Q: How can a small protein cover a mostly helical site where hydrophobic side chains lie among charged ones? The target is a GST C-terminal domain-containing protein from a Gammaproteobacteria bacterium.

Target: MTYLGDKYGLLTPMSGSRERARYDEWTSYILMELDAHTLYIIRRHHDLAHLYGSAPEALQAAREGFNKQIRWAETKLGDGEYAMGDGFSGVDILLTSCLDWAHAYDFELADNLNEYRATLHQRPAYKTAAALNFSVRAGA

Starting 65-residue minibinder: NLSSEFAGFYQLYGILLFIAAELRDNGVPIDVEKLRIDVDEIEKYDDEEDLMRFARDKFLRVVLQ

In silico complex, binder last:
Amino acid sequence: MTYLGDKYGLLTPMSGSRERARYDEWTSYILMELDAHTLYIIRRHHDLAHLYGSAPEALQAAREGFNKQIRWAETKLGDGEYAMGDGFSGVDILLTSCLDWAHAYDFELADNLNEYRATLHQRPAYKTAAALNFSVRAGA
Amino acid sequence: NLSSEFAGFYQLYGILLFIAAELRDNGVPIDVEKLRIDVDEIEKYDDEEDLMRFARDKFLRVVLQ
């Protein structure tokens, strides 16, 4: 993400700015706190239990961890349109992905997070990506 | 569709597609359709990490030329 944003001048703030520091804080939080410590565990032990073993206590802890960690996103987003404020960025791509997967695992998301998801789902690029990602045909 | 054996791949792939489509909509000359990965290609992989590496490599080739 960051290399492409720097290369094309899109989706990320300029290197070295205060905005870039906030962008990096969001990115680290999403990848480490929302995905690696929680949703990753759920994917491995809920969806792939036949490969990695069943771990009901770990799944419960991961769900509780997600419910705690998501409070930061609820607070930081507030009633804002985008994670970084008035402008769309690469954070919104990552956060929307995590929130969509949390919703698919039956997490109850706060109202502002659901409204945020709905706004991001209206972007033409999201619709293009979702259509391609959910294609089930073997190819033509 | 979240019951796939390769849920991690589909999460990564969705992110990559979203990035590419956003870059295209901002004027980068990217043919997002070239990022399509067919079921036949997915079925060649026994290891999700190998499939994810393939997806990332394909993304870079299409986005960077």

A: It must bury the oily surface while leaving polar groups a partner or access to water. All structures and binding outcomes here are computational estimates, with no measurement behind them. Changed residues are always the binder's, and whatever they touch belongs to the target.

Q: What happens with Y10S, L17F and R36K?

A: Y10's backbone hydrogen-bonds to N133, L17 rests on A129, L132 and N133, and R36 hydrogen-bonds to S135. The variant is predicted to bind worse. F17 adds V136, but S10 only grazes the target and K36 trades its bond for contact with L132. Those losses may outweigh the gain.

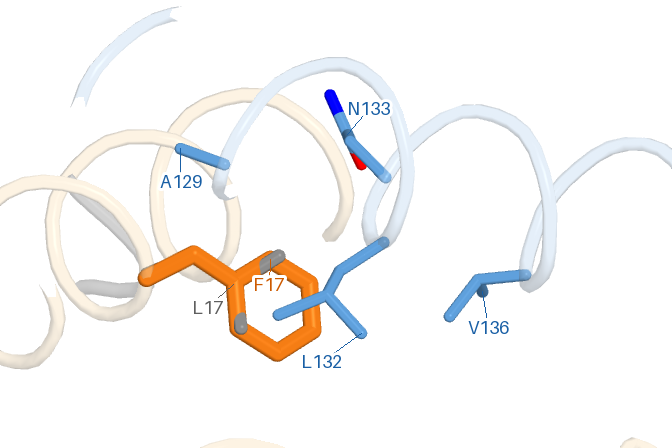
L17F beside target A129, L132, N133 and V136, with the old side chain gray, the new orange and target residues blue. The close-ups each come from a single predicted structure, whose polar contacts are dashed; the text goes by what most predictions agree on, which may be fewer bonds.

Q: And Q11R, R24K and V28I?

A: Q11 hydrogen-bonds to D35 and R43 and lies against W101, R24 bonds to T128, and V28 touches Y8. Predicted binding is about the same, so the start remains the baseline. R11 forms a salt bridge with D35 and I28 adds L10, but K24 loses T128, perhaps cancelling the gains.

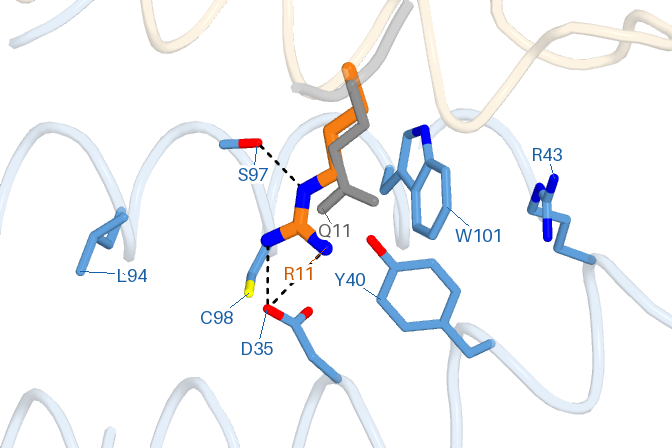
Q11R among target D35, R43, S97 and W101.

Q: What about S4K, A7P and Q11K?

A: S4 has no lasting contact, A7 in the first helix meets R43 and W101, and Q11 bonds to D35 and R43. The modelled interface improves, making this the baseline. P7 also reaches L48, K11 lies against D35, R43 and W101, and K4 stays free. Proline's extra packing and a positive charge near D35 could both help.

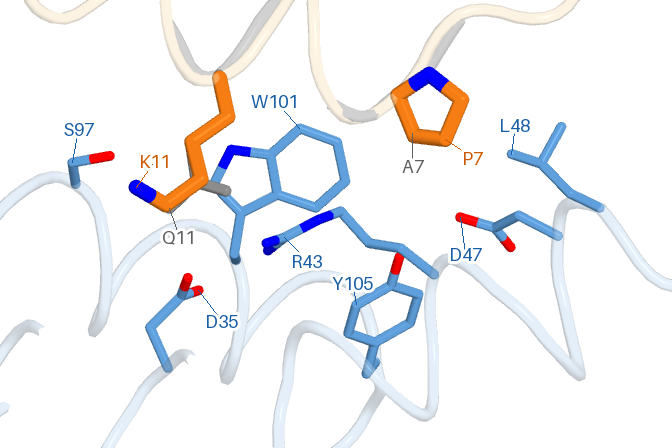
Q11K and A7P near target D35, R43, L48 and W101.

Q: How do Y10N, K11H and V39H fare?

A: Y10 contacts N133 and R137, K11 spans D35, R43 and W101, and V39 in the second helix touches G139. This step is computed to be unfavorable. H11 hydrogen-bonds to D35 and W101, but N10 shifts to W101 and H39 disengages, probably loosening the hold on the target's C-terminal end.

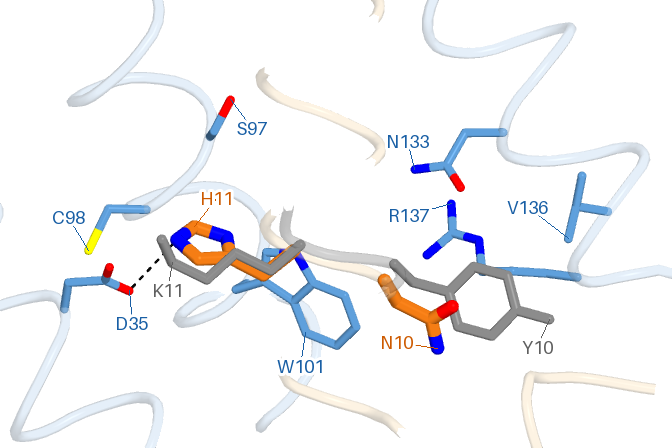
K11H and Y10N with target D35, W101, N133 and R137.

Q: What of F18I, N26F and E33G?

A: F18, in the first helix, nestles among F88, I93, T96, A125 and Y126. N26 touches L10, and E33 brushes L132. The changes are expected to reduce affinity. F26 keeps L10 and G33 makes no contact, while I18 gains A129 but loses F88, T96 and A125. Isoleucine likely underfills the space the ring occupies.

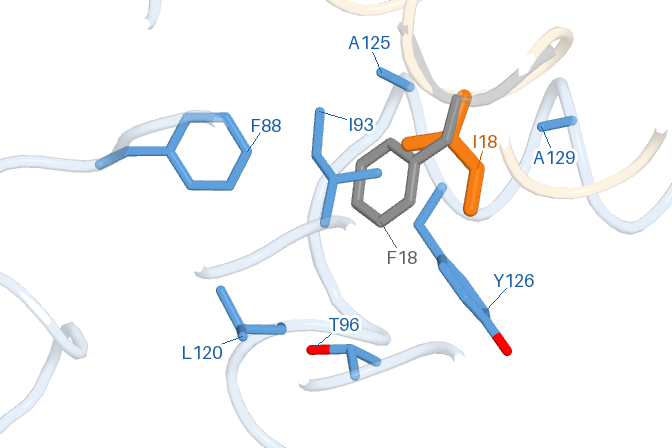
F18I amid target F88, I93, T96, A125 and Y126.

Q: And E5R, G8D and I19T?

A: E5 skims L48 and H50, G8 skims R43, and I19 sits against M1 and I93. Computed binding holds level, and the baseline stays. R5 remains peripheral, D8 meets Y40 and pairs with R43, and T19 makes only faint contacts. A new salt bridge may offset lost hydrophobic packing.

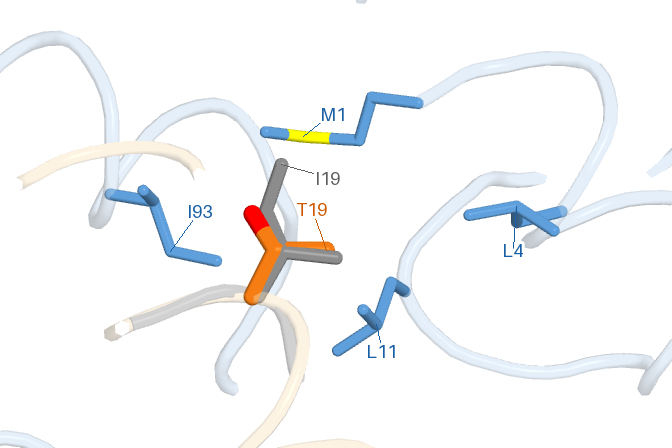
I19T near target M1, L11 and I93.

Q: What do G8N and I42V do?

A: G8 has no side chain to offer nearby R43, and I42 in the second helix leans on V136. The pair is predicted to improve binding and is carried forward. N8 hydrogen-bonds to R43, and binder P7 gains target D47. Since V42 draws back from V136, the new bond seems the likelier cause, though neither change is tested alone.

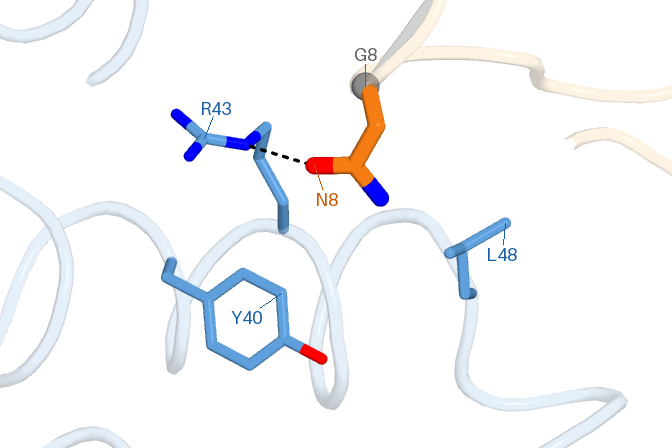
G8N beside target Y40, R43 and L48.

Q: How about Y10F, D47S and L64F?

A: Y10 bonds to N133 and covers V136 and R137, the binder's D47 has no steady partner, and L64 in the third helix touches L4 and K7. Expected affinity is essentially unchanged, so none is kept. S47 stays free, F64 adds Y3, and F10 preserves tyrosine's contacts. The N133 bond uses the backbone, so the hydroxyl appears dispensable.

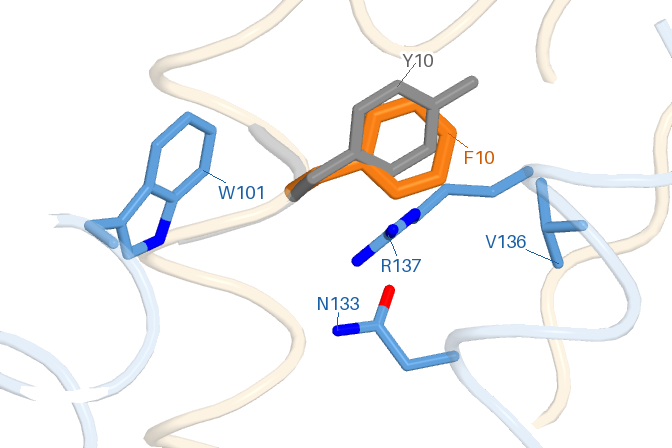
Y10F with target N133, V136 and R137.

Q: What follows from A21M, E22M and R24I?

A: In the first helix, A21 fits against A125 and T128, E22 touches F88 and A125 and forms a salt bridge with R123, and R24 bonds to T128. The variant is predicted to bind far worse. It cannot be placed reliably, so its contacts are unknown. Crowding at position 21 and lost polar pairings are plausible causes.

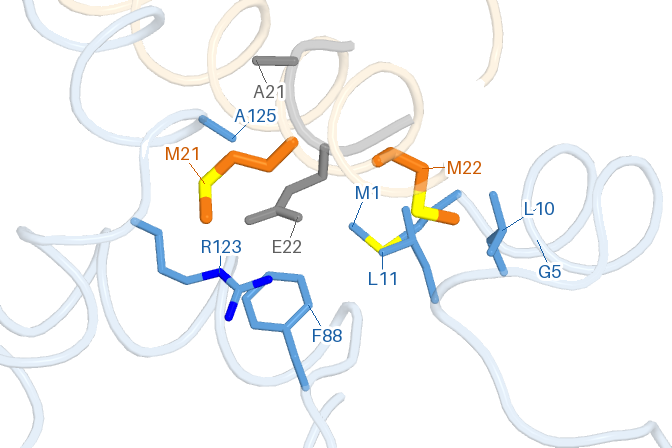
A21M and E22M, laid onto the earlier design's pose, near target F88, R123 and A125.

Q: And E22H with L23N?

A: E22 pairs with R123, while L23 lies on Y8, L10 and L11. The modelled interface deteriorates sharply. The binder shifts, H22 touches L11 instead, N23 loses contact, and binder R24 releases T128. Removing a salt bridge and its hydrophobic neighbor together probably unseats this end of the helix.

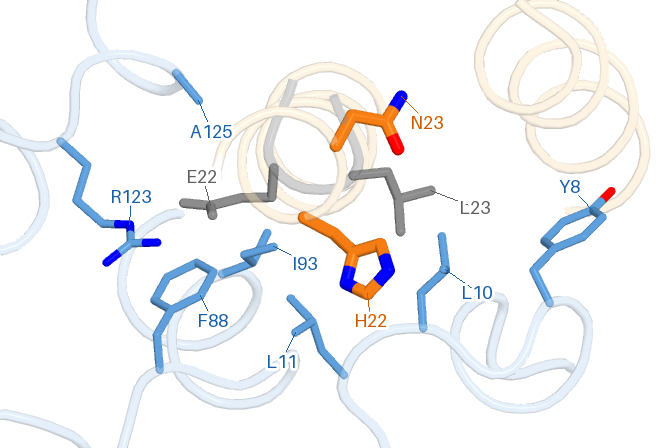
E22H and L23N among target Y8, L10, L11 and R123.

Q: What about K11E and L23M?

A: K11 forms a salt bridge with D35 but sits near positive R43, and L23 covers Y8, L10 and L11. These changes are predicted to impair binding. E11 pairs with R43 but faces negative D35, swapping one repulsion for another, and M23 keeps only Y8. Either could be responsible.

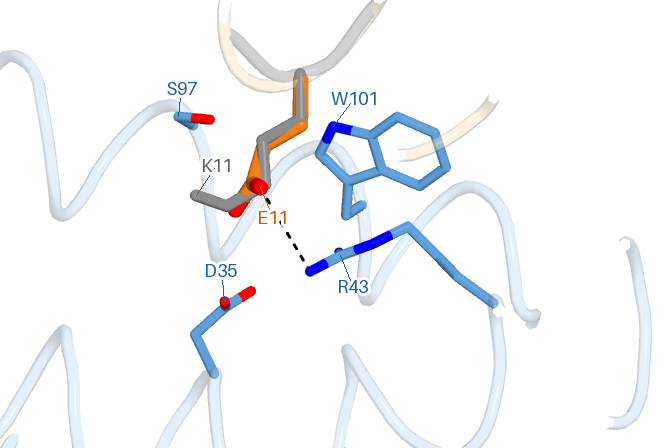
K11E beside target D35, R43 and W101.

Q: How does the step with E5R, P7A and Y10F go?

A: E5 grazes D47 and L48, P7 contacts R43, D47, L48 and W101, and Y10 meets N133, V136 and R137. It is computed to be unfavorable. R5 makes only glancing contacts and F10 retains its partners, but A7 loses L48, suggesting that proline's ring supplies useful packing.

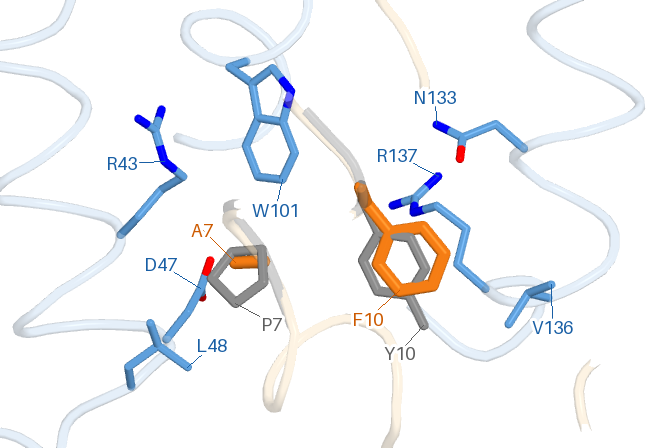
P7A and Y10F with target R43, L48, W101 and V136.

Q: And E5A, N8I and G14K?

A: E5 is peripheral, N8 bonds to R43, and G14 in the first helix lightly meets A129 and N133. This is expected to reduce affinity greatly. A5 is free, I8 touches R43 and L48 without the bond, and K14 reaches Y126 and A130. Binder P7 loses R43 and W101, and K11's salt bridge moves from target D35 to D47. A long side chain replacing glycine may push the helix out of position.

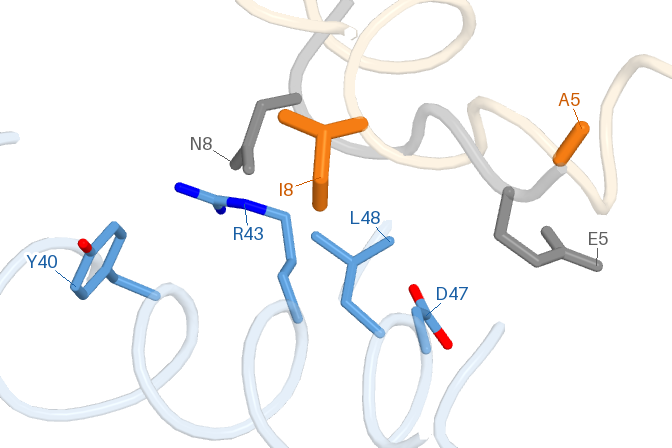
N8I and E5A near target Y40, R43, D47 and L48.

Q: What happens with Y10F, V39P and L64F?

A: Y10 meets N133, V136 and R137, V39 touches V136, and L64 touches L4 and K7. The variant is predicted to bind better and becomes the baseline. F10 keeps its partners, P39 adds G139, F64 exchanges K7 for Y3, and binder L2 gains A140. Both phenylalanines appear in an earlier neutral step, which points toward proline without isolating it.

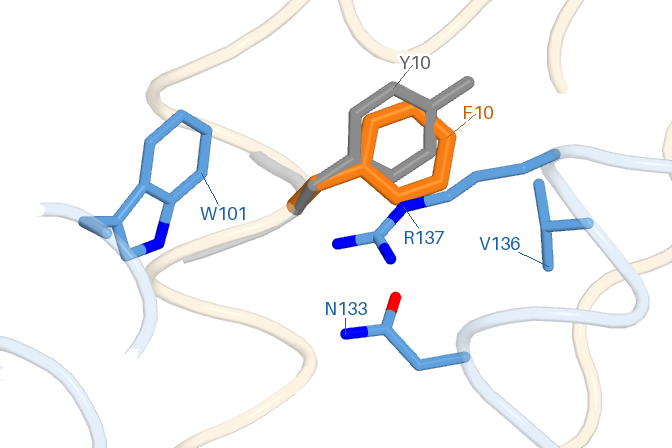
Y10F against target N133, V136 and R137.

Q: What of S3Q, E5K and P39V?

A: In the binder's opening loop, S3 touches R137 and E5 now hydrogen-bonds to H50, while P39 meets V136 and G139. The modelled interface deteriorates. Q3 adds W101 and a bond to R137, and V39 keeps proline's partners, but K5 loses H50. That lost bond, or the loss of proline's rigidity, may be the cost.

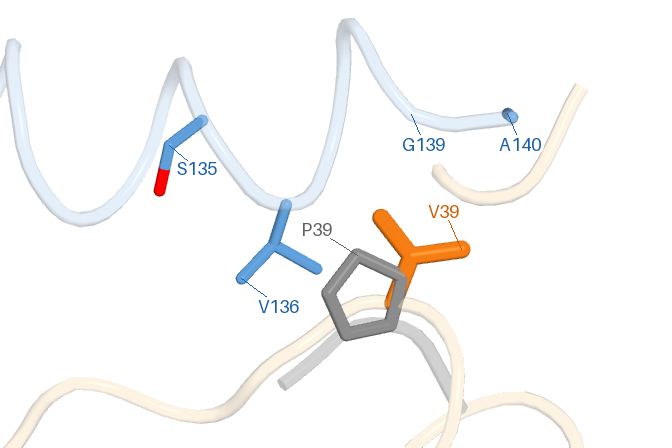
P39V beside target V136 and G139.

Q: How about F10N, I15L and L23Y?

A: F10 bonds to N133 and covers V136 and R137, I15 rests on L94 and S97, and L23 on L10 and L11. The step is computed to be strongly unfavorable. L15 adds I93 and Y23 hydrogen-bonds to the backbone of G5 and L10, while N10 abandons its partners for W101. Losing the ring at position 10 may matter, though the contacts hardly explain so large a drop.

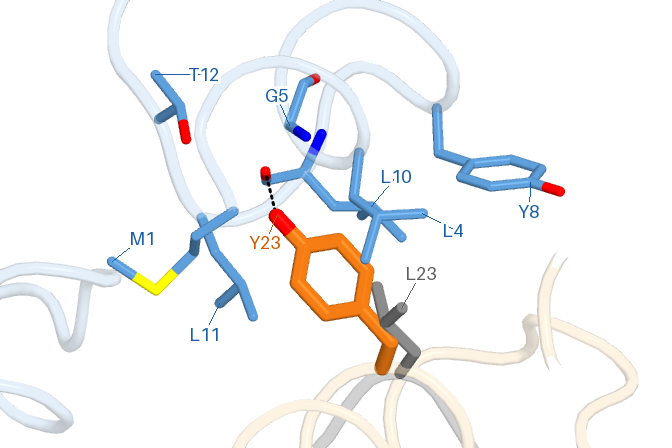
L23Y among target L4, G5, L10 and L11.

Q: And P7G with K11R?

A: P7 lies against R43, D47, L48 and W101, and K11 against D35, R43 and W101. The pair is predicted to impair binding. R11 forms a salt bridge with D35, but G7 merely brushes R43. Glycine removes packing and tends to destabilize helices, making it the likelier cause.

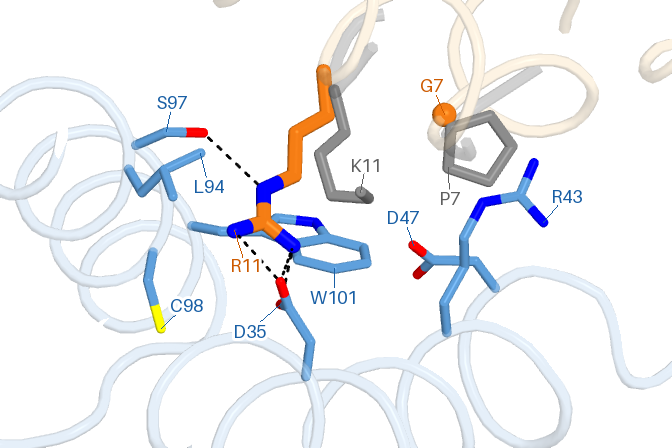
K11R and P7G near target D35, R43, D47 and W101.

Q: What do F18I, L23Y and D25L do?

A: F18 fills the site around F88 and I93, L23 touches L10 and L11, and D25 hydrogen-bonds to A125's backbone. The variant is predicted to bind much worse. I18 again loses F88, T96 and A125, and L25 meets P124 and A125 without the bond. Y23 gains backbone bonds, which apparently cannot compensate.

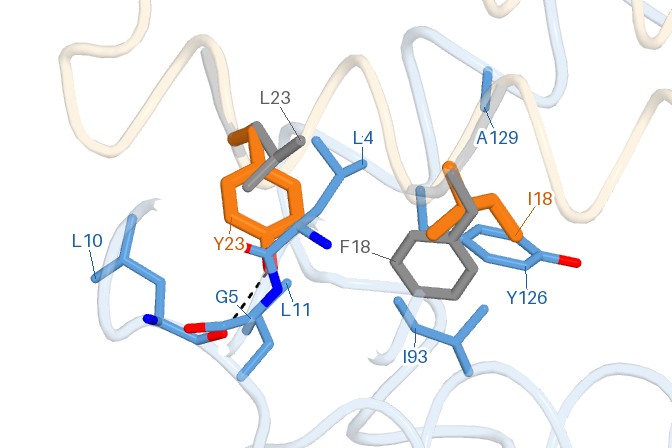
L23Y and F18I with target L4, L10, I93 and Y126.

Q: What about L2F and I15S?

A: L2 touches A140, and I15 sits on L94 and S97. The changes are expected to reduce affinity. F2 finds no stable partner and S15 only skims I93 and S97, so lost hydrophobic contact is the likely reason.

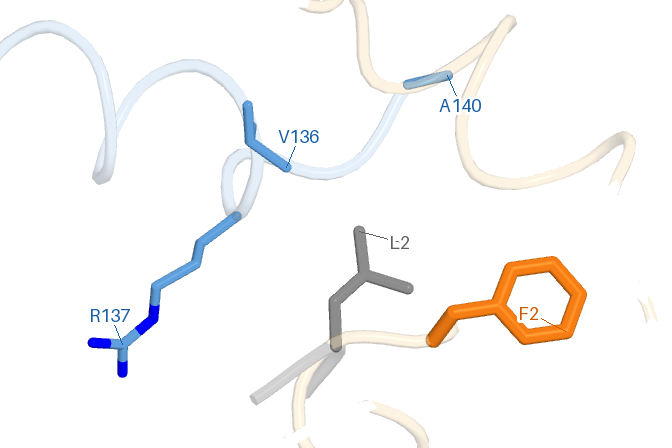
L2F near target V136, R137 and A140.

Q: Which design comes out best overall?

A: The one carrying S4K, A7P, G8N, Y10F, Q11K, V39P, I42V and L64F. It is predicted to bind far better than the start, with a confidently modelled interface.

Its sequence: NLSKEFPNFFKLYGILLFIAAELRDNGVPIDVEKLRIDPDEVEKYDDEEDLMRFARDKFLRVVFQ

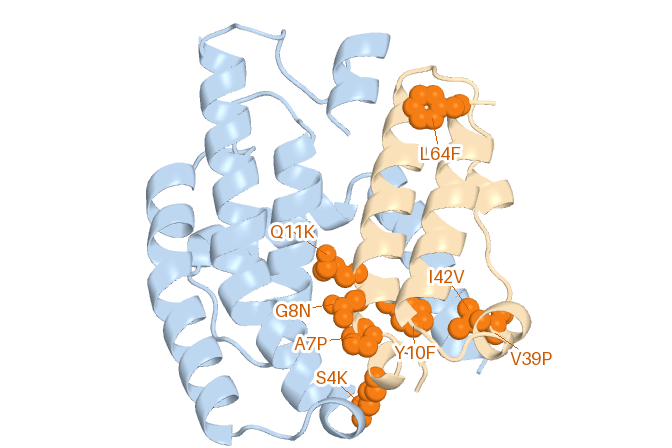
The final complex, with the target pale blue, the binder pale orange and side chains that differ from the start as orange spheres.

Q: What does this target want from a binder?

A: The predictions favor a first helix with a hydrophobic middle: I15 on target L94, F18 between target F88 and Y126, and L23 on target L10 and L11. An aromatic ring at position 10 covers target V136 and R137. Toward one end, they favor P7 against target L48 and W101, N8 bonding to target R43, and K11 near target D35. Toward the other, binder E22, R24 and D25 supply polar partners for target R123, T128 and the A125 backbone. From the second helix, P39 meets the target's C-terminal end.

Because the changes come in groups, individual preferences remain inferences. The predictions argue against shrinking binder positions 7, 10, 15 or 18, adding bulk at 14 or 21, removing the acids at 22 and 25, or replacing leucine at 23, even when new hydrogen bonds appear in exchange.